User: The target is an intracellular sulfur oxidation DsrE/DsrF family protein: MNQNNRPLVLKVILHAPTATALERARNNAANLRRGAPDADVRIVVNAQAVAAALDTAHGELDSITWVCPNTLARTKRENREPLQVLSGPAVLEIALMQQAGWTYIRA

The starting design is a 66-residue minibinder: GSADDLDDDYREYKRNPRLRRIIYDSLREAARAGDVRKFGSWVQFMIDSFPGHPDAIEAILRKVLS

This is the structural model for those sequences.
Amino acid sequence: MNQNNRPLVLKVILHAPTATALERARNNAANLRRGAPDADVRIVVNAQAVAAALDTAHGELDSITWVCPNTLARTKRENREPLQVLSGPAVLEIALMQQAGWTYIRA
Amino acid sequence: GSADDLDDDYREYKRNPRLRRIIYDSLREAARAGDVRKFGSWVQFMIDSFPGHPDAIEAILRKVLS
Repeated sequence: MNQNNRPLVLKVILHAPTATALERARNNAANLRRGAPDADVRIVVNAQAVAAALDTAHGELDSITWVCPNTLARTKRENREPLQVLSGPAVLEIALMQQAGWTYIRA
Repeated sequence: GSADDLDDDYREYKRNPRLRRIIYDSLREAARAGDVRKFGSWVQFMIDSFPGHPDAIEAILRKVLS
């Protein structure tokens, strides 16, 4: 019996602070989900990438893309569904996710 | 403006003692365990989050490794 000996599910944060990093994060997320379909993948955007995510929709990946609420407030932007809003500042949330076992990758 | 975006993460670090403790404790735990991969990931996270503040990153690392 080996049911509790399975490998852990891969949990990945793809961090994008710029518009260029967001484009790479979207490509990386698509490739990762195709190559590891059981992986839990999140794109986390802050800084200039928040506006980039709002301005250019991605039909498949927006639902796993999390935007920094402090950046929304400071830039006076409203979130757009299906983008997700982090519950706190992106740097804190990424730190908490790393503590919880998420692999951090800068896109 | 855009330059202000680059400083938001460092401002949060300075004003949020929970965030400071998470980063410090995680680096110290990885260093004590000899976990080079985890330690390196936290260093990269600081570089990505605080790009305009290399002296602050150095100070954090010196404290962790002292």

How does it sit on the target?

Reply: Every structure and binding effect here is a computed estimate, with no measurement behind it. On binder helix 1, D5 and D8 form salt bridges with target R74, D9 hydrogen-bonds to target N46, and E12 lies against target P89 and V91. Helix 2 sets R18, L19 and I22 along the target helix that carries V91, L92, A95, L96 and Q99. Helix 3 rests W42 and F45 on that same helix, while its D48 engages target Y104 and R106 on a strand.

User: Would the I22Y variant be expected to bind less well than the starting design?

Reply: Yes, far less well, by prediction. Binder I22, on helix 2, nestles against target A95, L96 and Q99. With tyrosine there, the binder cannot be placed reliably. The larger ring may not fit the space that isoleucine fills.

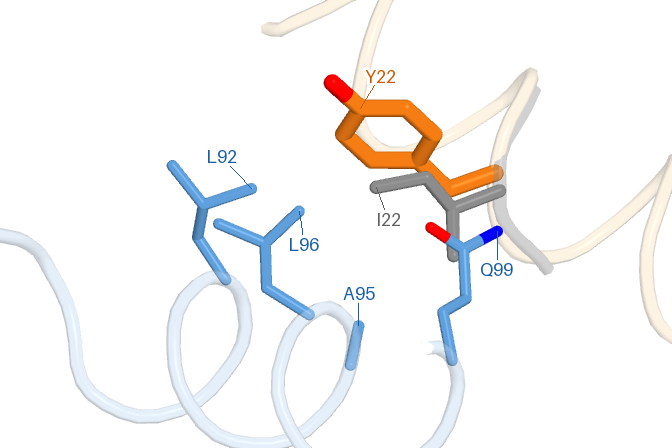
I22Y near target L92, A95, L96 and Q99, with the old side chain gray, the new one orange and target residues blue. Dashes in these pictures mark polar contacts in a single prediction; the discussion ignores those that don't recur across predictions.

User: Is D9E/E12D predicted to bind better, worse or the same?

Reply: Worse, in the prediction. On helix 1, E9 keeps the hydrogen bond to target N46 and trades packing against target V91 for a bond to its backbone. The shorter D12 leaves V91 and hydrogen-bonds to target N70. Binder D5 also loses its salt bridge, and R18 its contact with target L96. These losses may outweigh the new bonds, but neither substitution can be blamed alone.

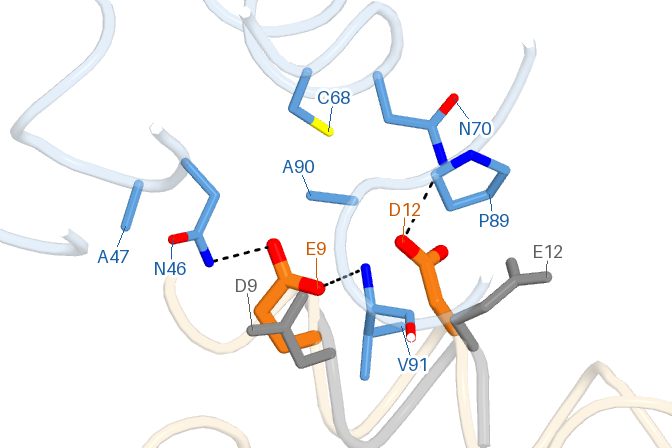
D9E/E12D with target N46, N70, P89 and V91.

User: What's the computed verdict on S2D?

Reply: Indifferent: no real change in predicted binding. Binder S2, at the start of helix 1, has no steady partner, and aspartate only grazes target Q48. The starting sequence remains the working design.

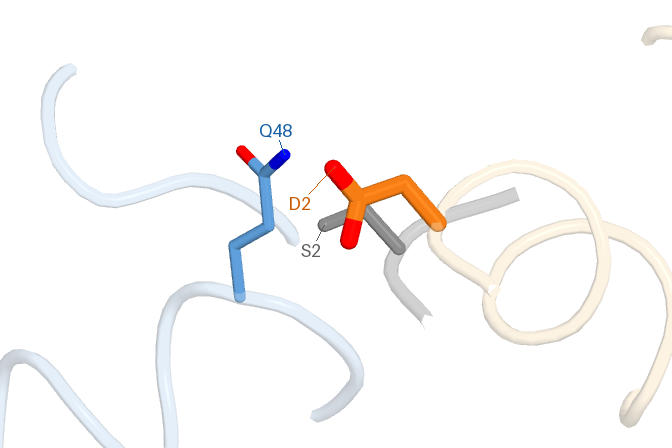
S2D beside target Q48.

User: Does N16Y reduce the modelled affinity?

Reply: Yes, modelled affinity drops sharply. Binder N16 sits in a loop and just brushes target L92, yet the tyrosine variant has no dependable placement. So slight a contact doesn't explain the result; perhaps the loop's shape depends on asparagine or leaves no room for a ring.

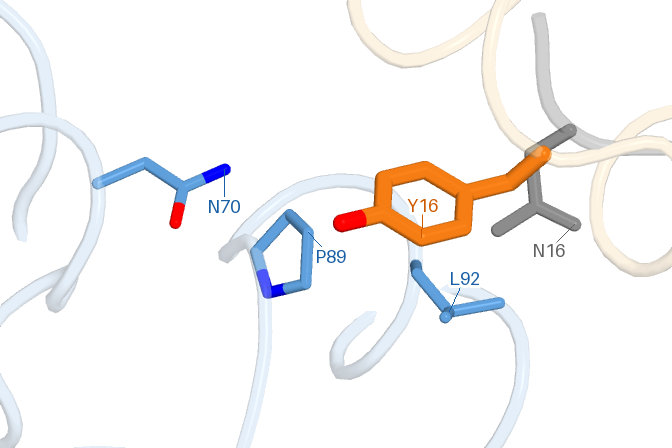
N16Y near target N70, P89 and L92.

User: Is E12K/I22P expected to harm or help the complex?

Reply: It is predicted to be very harmful. Binder E12 normally meets target P89 and V91, and I22 the patch around target L96, but this variant finds no convincing position. Lysine reverses a charge, and proline removes a backbone hydrogen bond donor within helix 2. A disrupted helix is plausible, though this step doesn't separate the two effects.

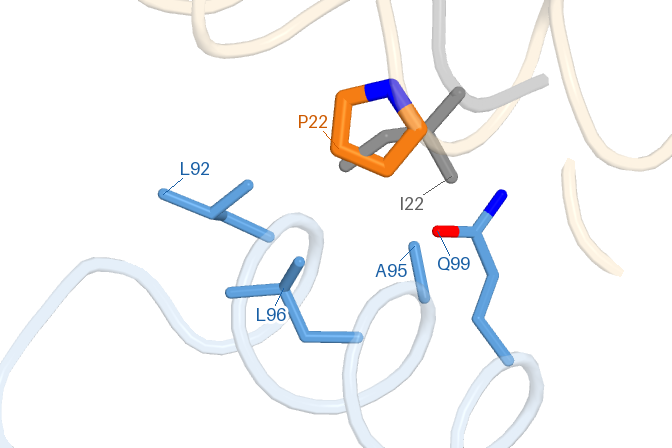
I22P with target L92, A95, L96 and Q99.

User: Would L19F/I22Q be predicted to bind less well than the working design?

Reply: Yes, its predicted binding is far weaker. Binder L19 covers target V91 and L92, a helical turn from binder I22. The variant's arrangement is too uncertain to assign new contacts. Extra bulk at 19, a polar amide at 22, or both could spoil the fit to this largely nonpolar surface.

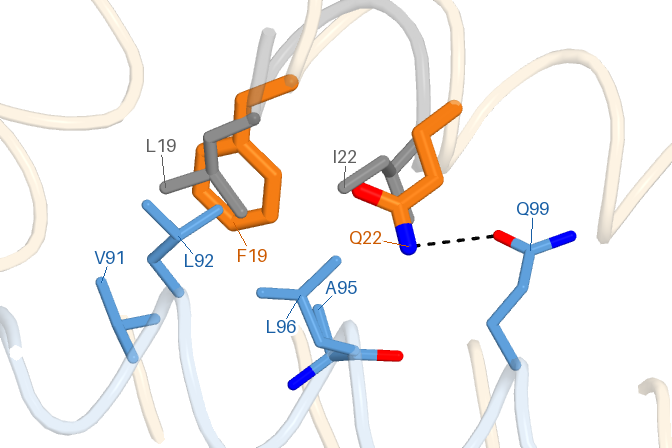
L19F/I22Q with target V91, L92, A95, L96 and Q99.

User: Does D9E/S49V come out better, worse or the same?

Reply: Better in predicted binding, so it becomes the working design. Binder E9 hydrogen-bonds to target N46 and lies against V91, as D9 does. On helix 3, S49 hardly reaches target V91, whereas V49 packs against it. Replacing a hydroxyl with nonpolar bulk probably buries V91 more fully, although neither substitution is tested alone.

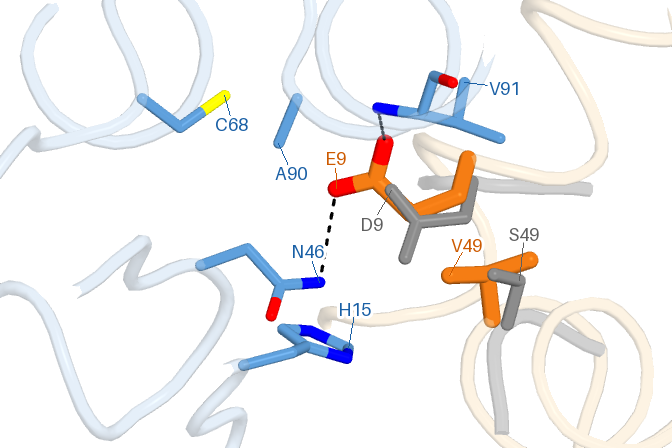
D9E/S49V with target H15, N46, A90 and V91.

User: What's the computed verdict on adding F45I?

Reply: Unfavorable: much weaker predicted binding. Binder F45, on helix 3, spans target V91, I94, A95 and Y104. Isoleucine retains I94 and Y104 and picks up Q98, but lets go of V91 and A95, suggesting that it lacks the ring's reach. Elsewhere, binder S41 gains a hydrogen bond to target Q98, while binder R11 comes close to the similarly charged target R74.

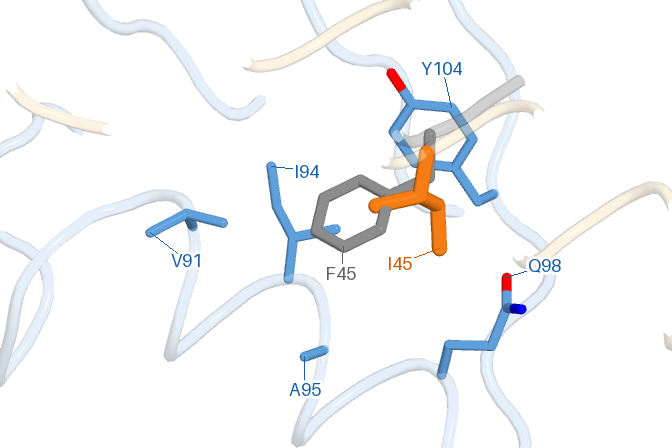
F45I among target V91, I94, A95, Q98 and Y104.

User: Does A31H reduce the predicted affinity?

Reply: No, predicted affinity rises greatly, and the working design now carries D9E/A31H/S49V. Neither alanine nor histidine at this helix 2 position makes steady contact with the target, so the contacts don't explain the gain. An effect on the binder's own fold is possible.

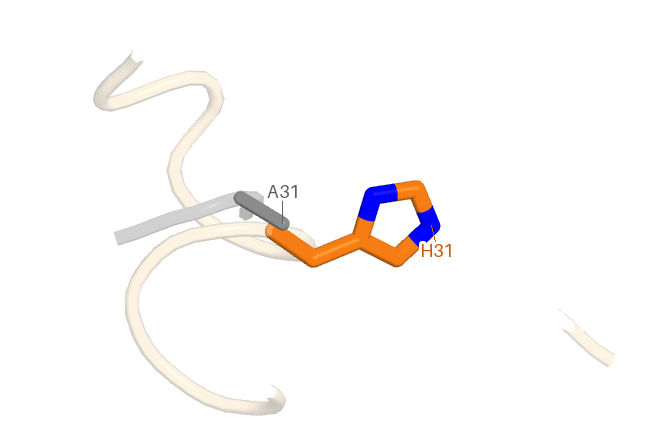
A31H, with no target residue close enough to be drawn.

User: Is Y13A harmful or helpful to the modelled complex?

Reply: Very harmful, by prediction. Binder Y13, on helix 1, has no consistent target contact, and alanine only skims target V91. Its neighbors change, however: binder D5 loses its salt bridge to target R74, and E9 loses both its packing on target V91 and a hydrogen bond to that backbone. New contacts from binder S2 to target Q48 and from E12 to target N70 apparently don't compensate. The tyrosine may help hold helix 1 in position.

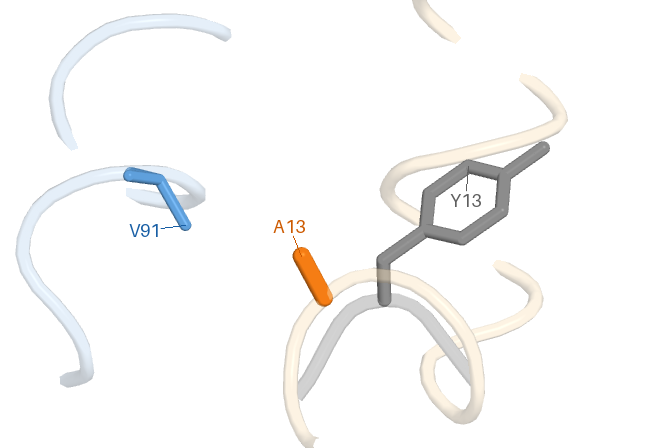
Y13A beside target V91.

User: With H31 now present, would F45I be expected to bind less well than the working design?

Reply: Yes, far less well again in the prediction. Binder I45 gives up phenylalanine's contacts with target V91 and A95, and binder I22 loses target Q99. The bond from binder S41 to target Q98 reappears, but seems a poor exchange for the ring's coverage.

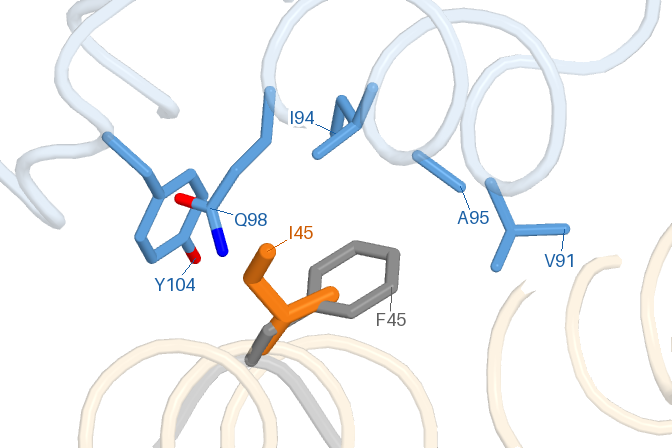
F45I with target V91, I94, A95, Q98 and Y104.

User: Is D8R/L19V better, worse or the same for predicted binding?

Reply: Much worse, as modelled. Binder D8 forms a salt bridge with target R74, and arginine puts a second positive charge there instead. Binder V19 still touches target V91 and L92, though it is smaller than leucine. Binder S2 and F45 gain contacts with target Q48 and Q98, respectively. Repulsion is a likely cost, but looser packing at 19 could contribute too.

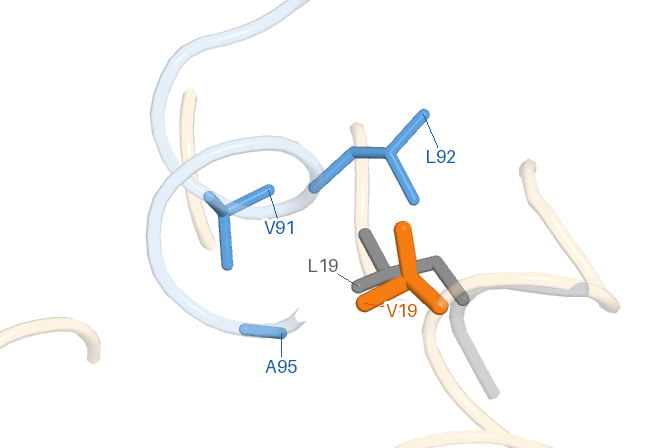
L19V with target V91, L92 and A95.

User: What's the computed verdict on D5L/F45I?

Reply: Unfavorable: predicted binding is far weaker. Binder L5 stays against target A47 and reaches T75, but lacks aspartate's Q48 contact and salt bridge to R74. Binder I45 again misses target V91 and A95, while E9 and I22 lose packing on target N46 and Q99, respectively. Since F45I does so poorly alone, it could account for the drop.

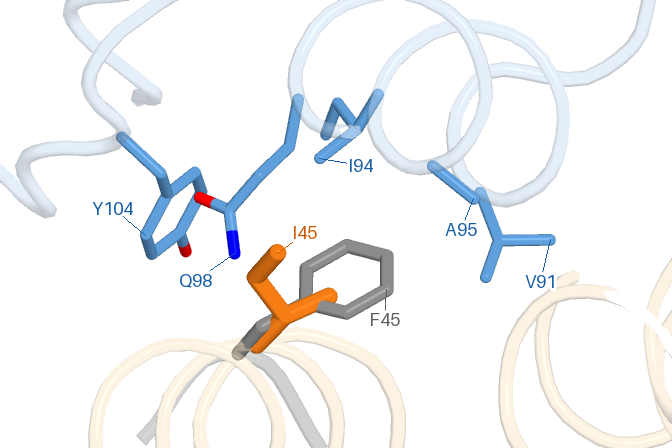
F45I against target V91, I94, A95, Q98 and Y104.

User: Does D5L alone reduce the expected affinity?

Reply: No, computed affinity seems steady. Leucine gives up the salt bridge but lies against target A47, R74 and T75, and that packing may offset the lost charge pair. Binder F50 also slips off target V91. This points to F45I as the main cost in the previous step. The working design keeps D5.

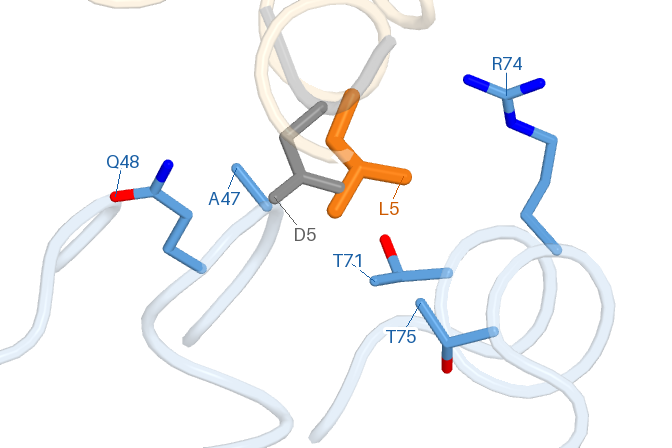
D5L with target A47, Q48, R74 and T75.

User: Is S2E expected to be harmful or helpful?

Reply: Neither; the prediction is roughly neutral, and S2 stays. The binder's serine only brushes target Q48, and glutamate finds no lasting partner. As with S2D, this end of helix 1 seems too peripheral for an added negative charge to matter.

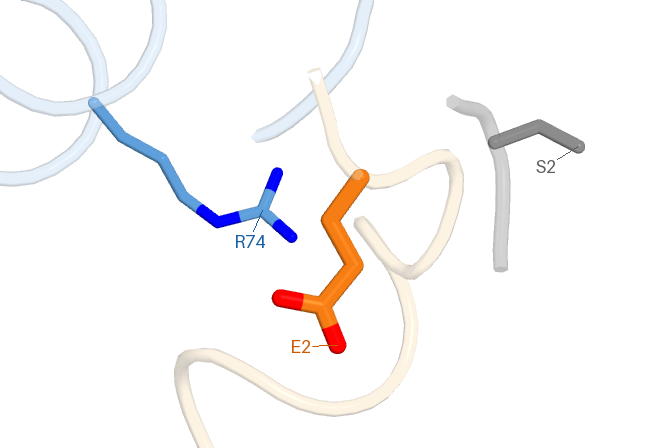
S2E with target R74, the old binder laid onto the new pose.

User: Would Y13A/L19A be predicted to bind less well than the working design?

Reply: Yes, predicted binding is much weaker. Binder A19 still meets target V91 and L92, with less surface than leucine, and A13 grazes V91. As with Y13A alone, binder D5 loses its salt bridge and E9 its hold on target V91. Binder E12 now pairs with target R74, and R18 touches target L92. Y13A is already very costly by itself, so the share due to L19A is unclear.

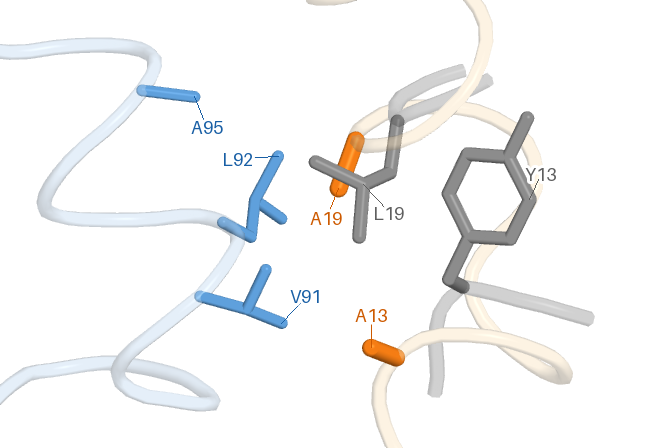
Y13A/L19A with target V91, L92 and A95.

User: Which design is best overall?

Reply: The one carrying D9E/A31H/S49V, which has a confidently modelled interface and is predicted to bind far better than the start: GSADDLDDEYREYKRNPRLRRIIYDSLREAHRAGDVRKFGSWVQFMIDVFPGHPDAIEAILRKVLS

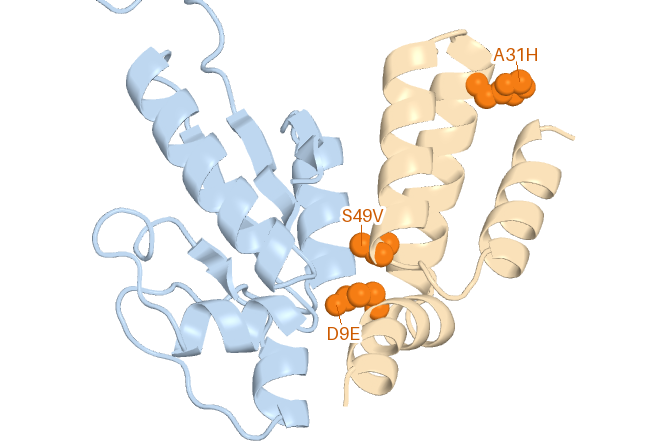
The whole final complex, with the target pale blue, the binder pale orange and the D9E/A31H/S49V side chains as orange spheres.

User: What does this target want from a binder?

Reply: The predictions favor close nonpolar coverage of the target helix around V91 and A95. At binder position 45, that means phenylalanine over isoleucine. Around it, the favored design has aliphatic side chains at 19, 22 and 49, with W42 against target A95 and Q98, and F50 against V91.

Acidic binder residues border this patch: D8 pairs with target R74, E9 bonds to target N46 and the V91 backbone, and D48 meets target Y104 and R106. The roles of W42, D48 and F50 are inferred from contacts alone. The predictions also strongly favor binder Y13 and H31 over alanine, although neither steadily touches the target. Position 2 tolerates either acidic residue, and position 5 accepts leucine.

They argue against tyrosine at binder positions 16 and 22. Proline or glutamine at 22, resizing L19, arginine at 8, and lysine or aspartate at 12 also merit caution, though each appears only in a pair of substitutions.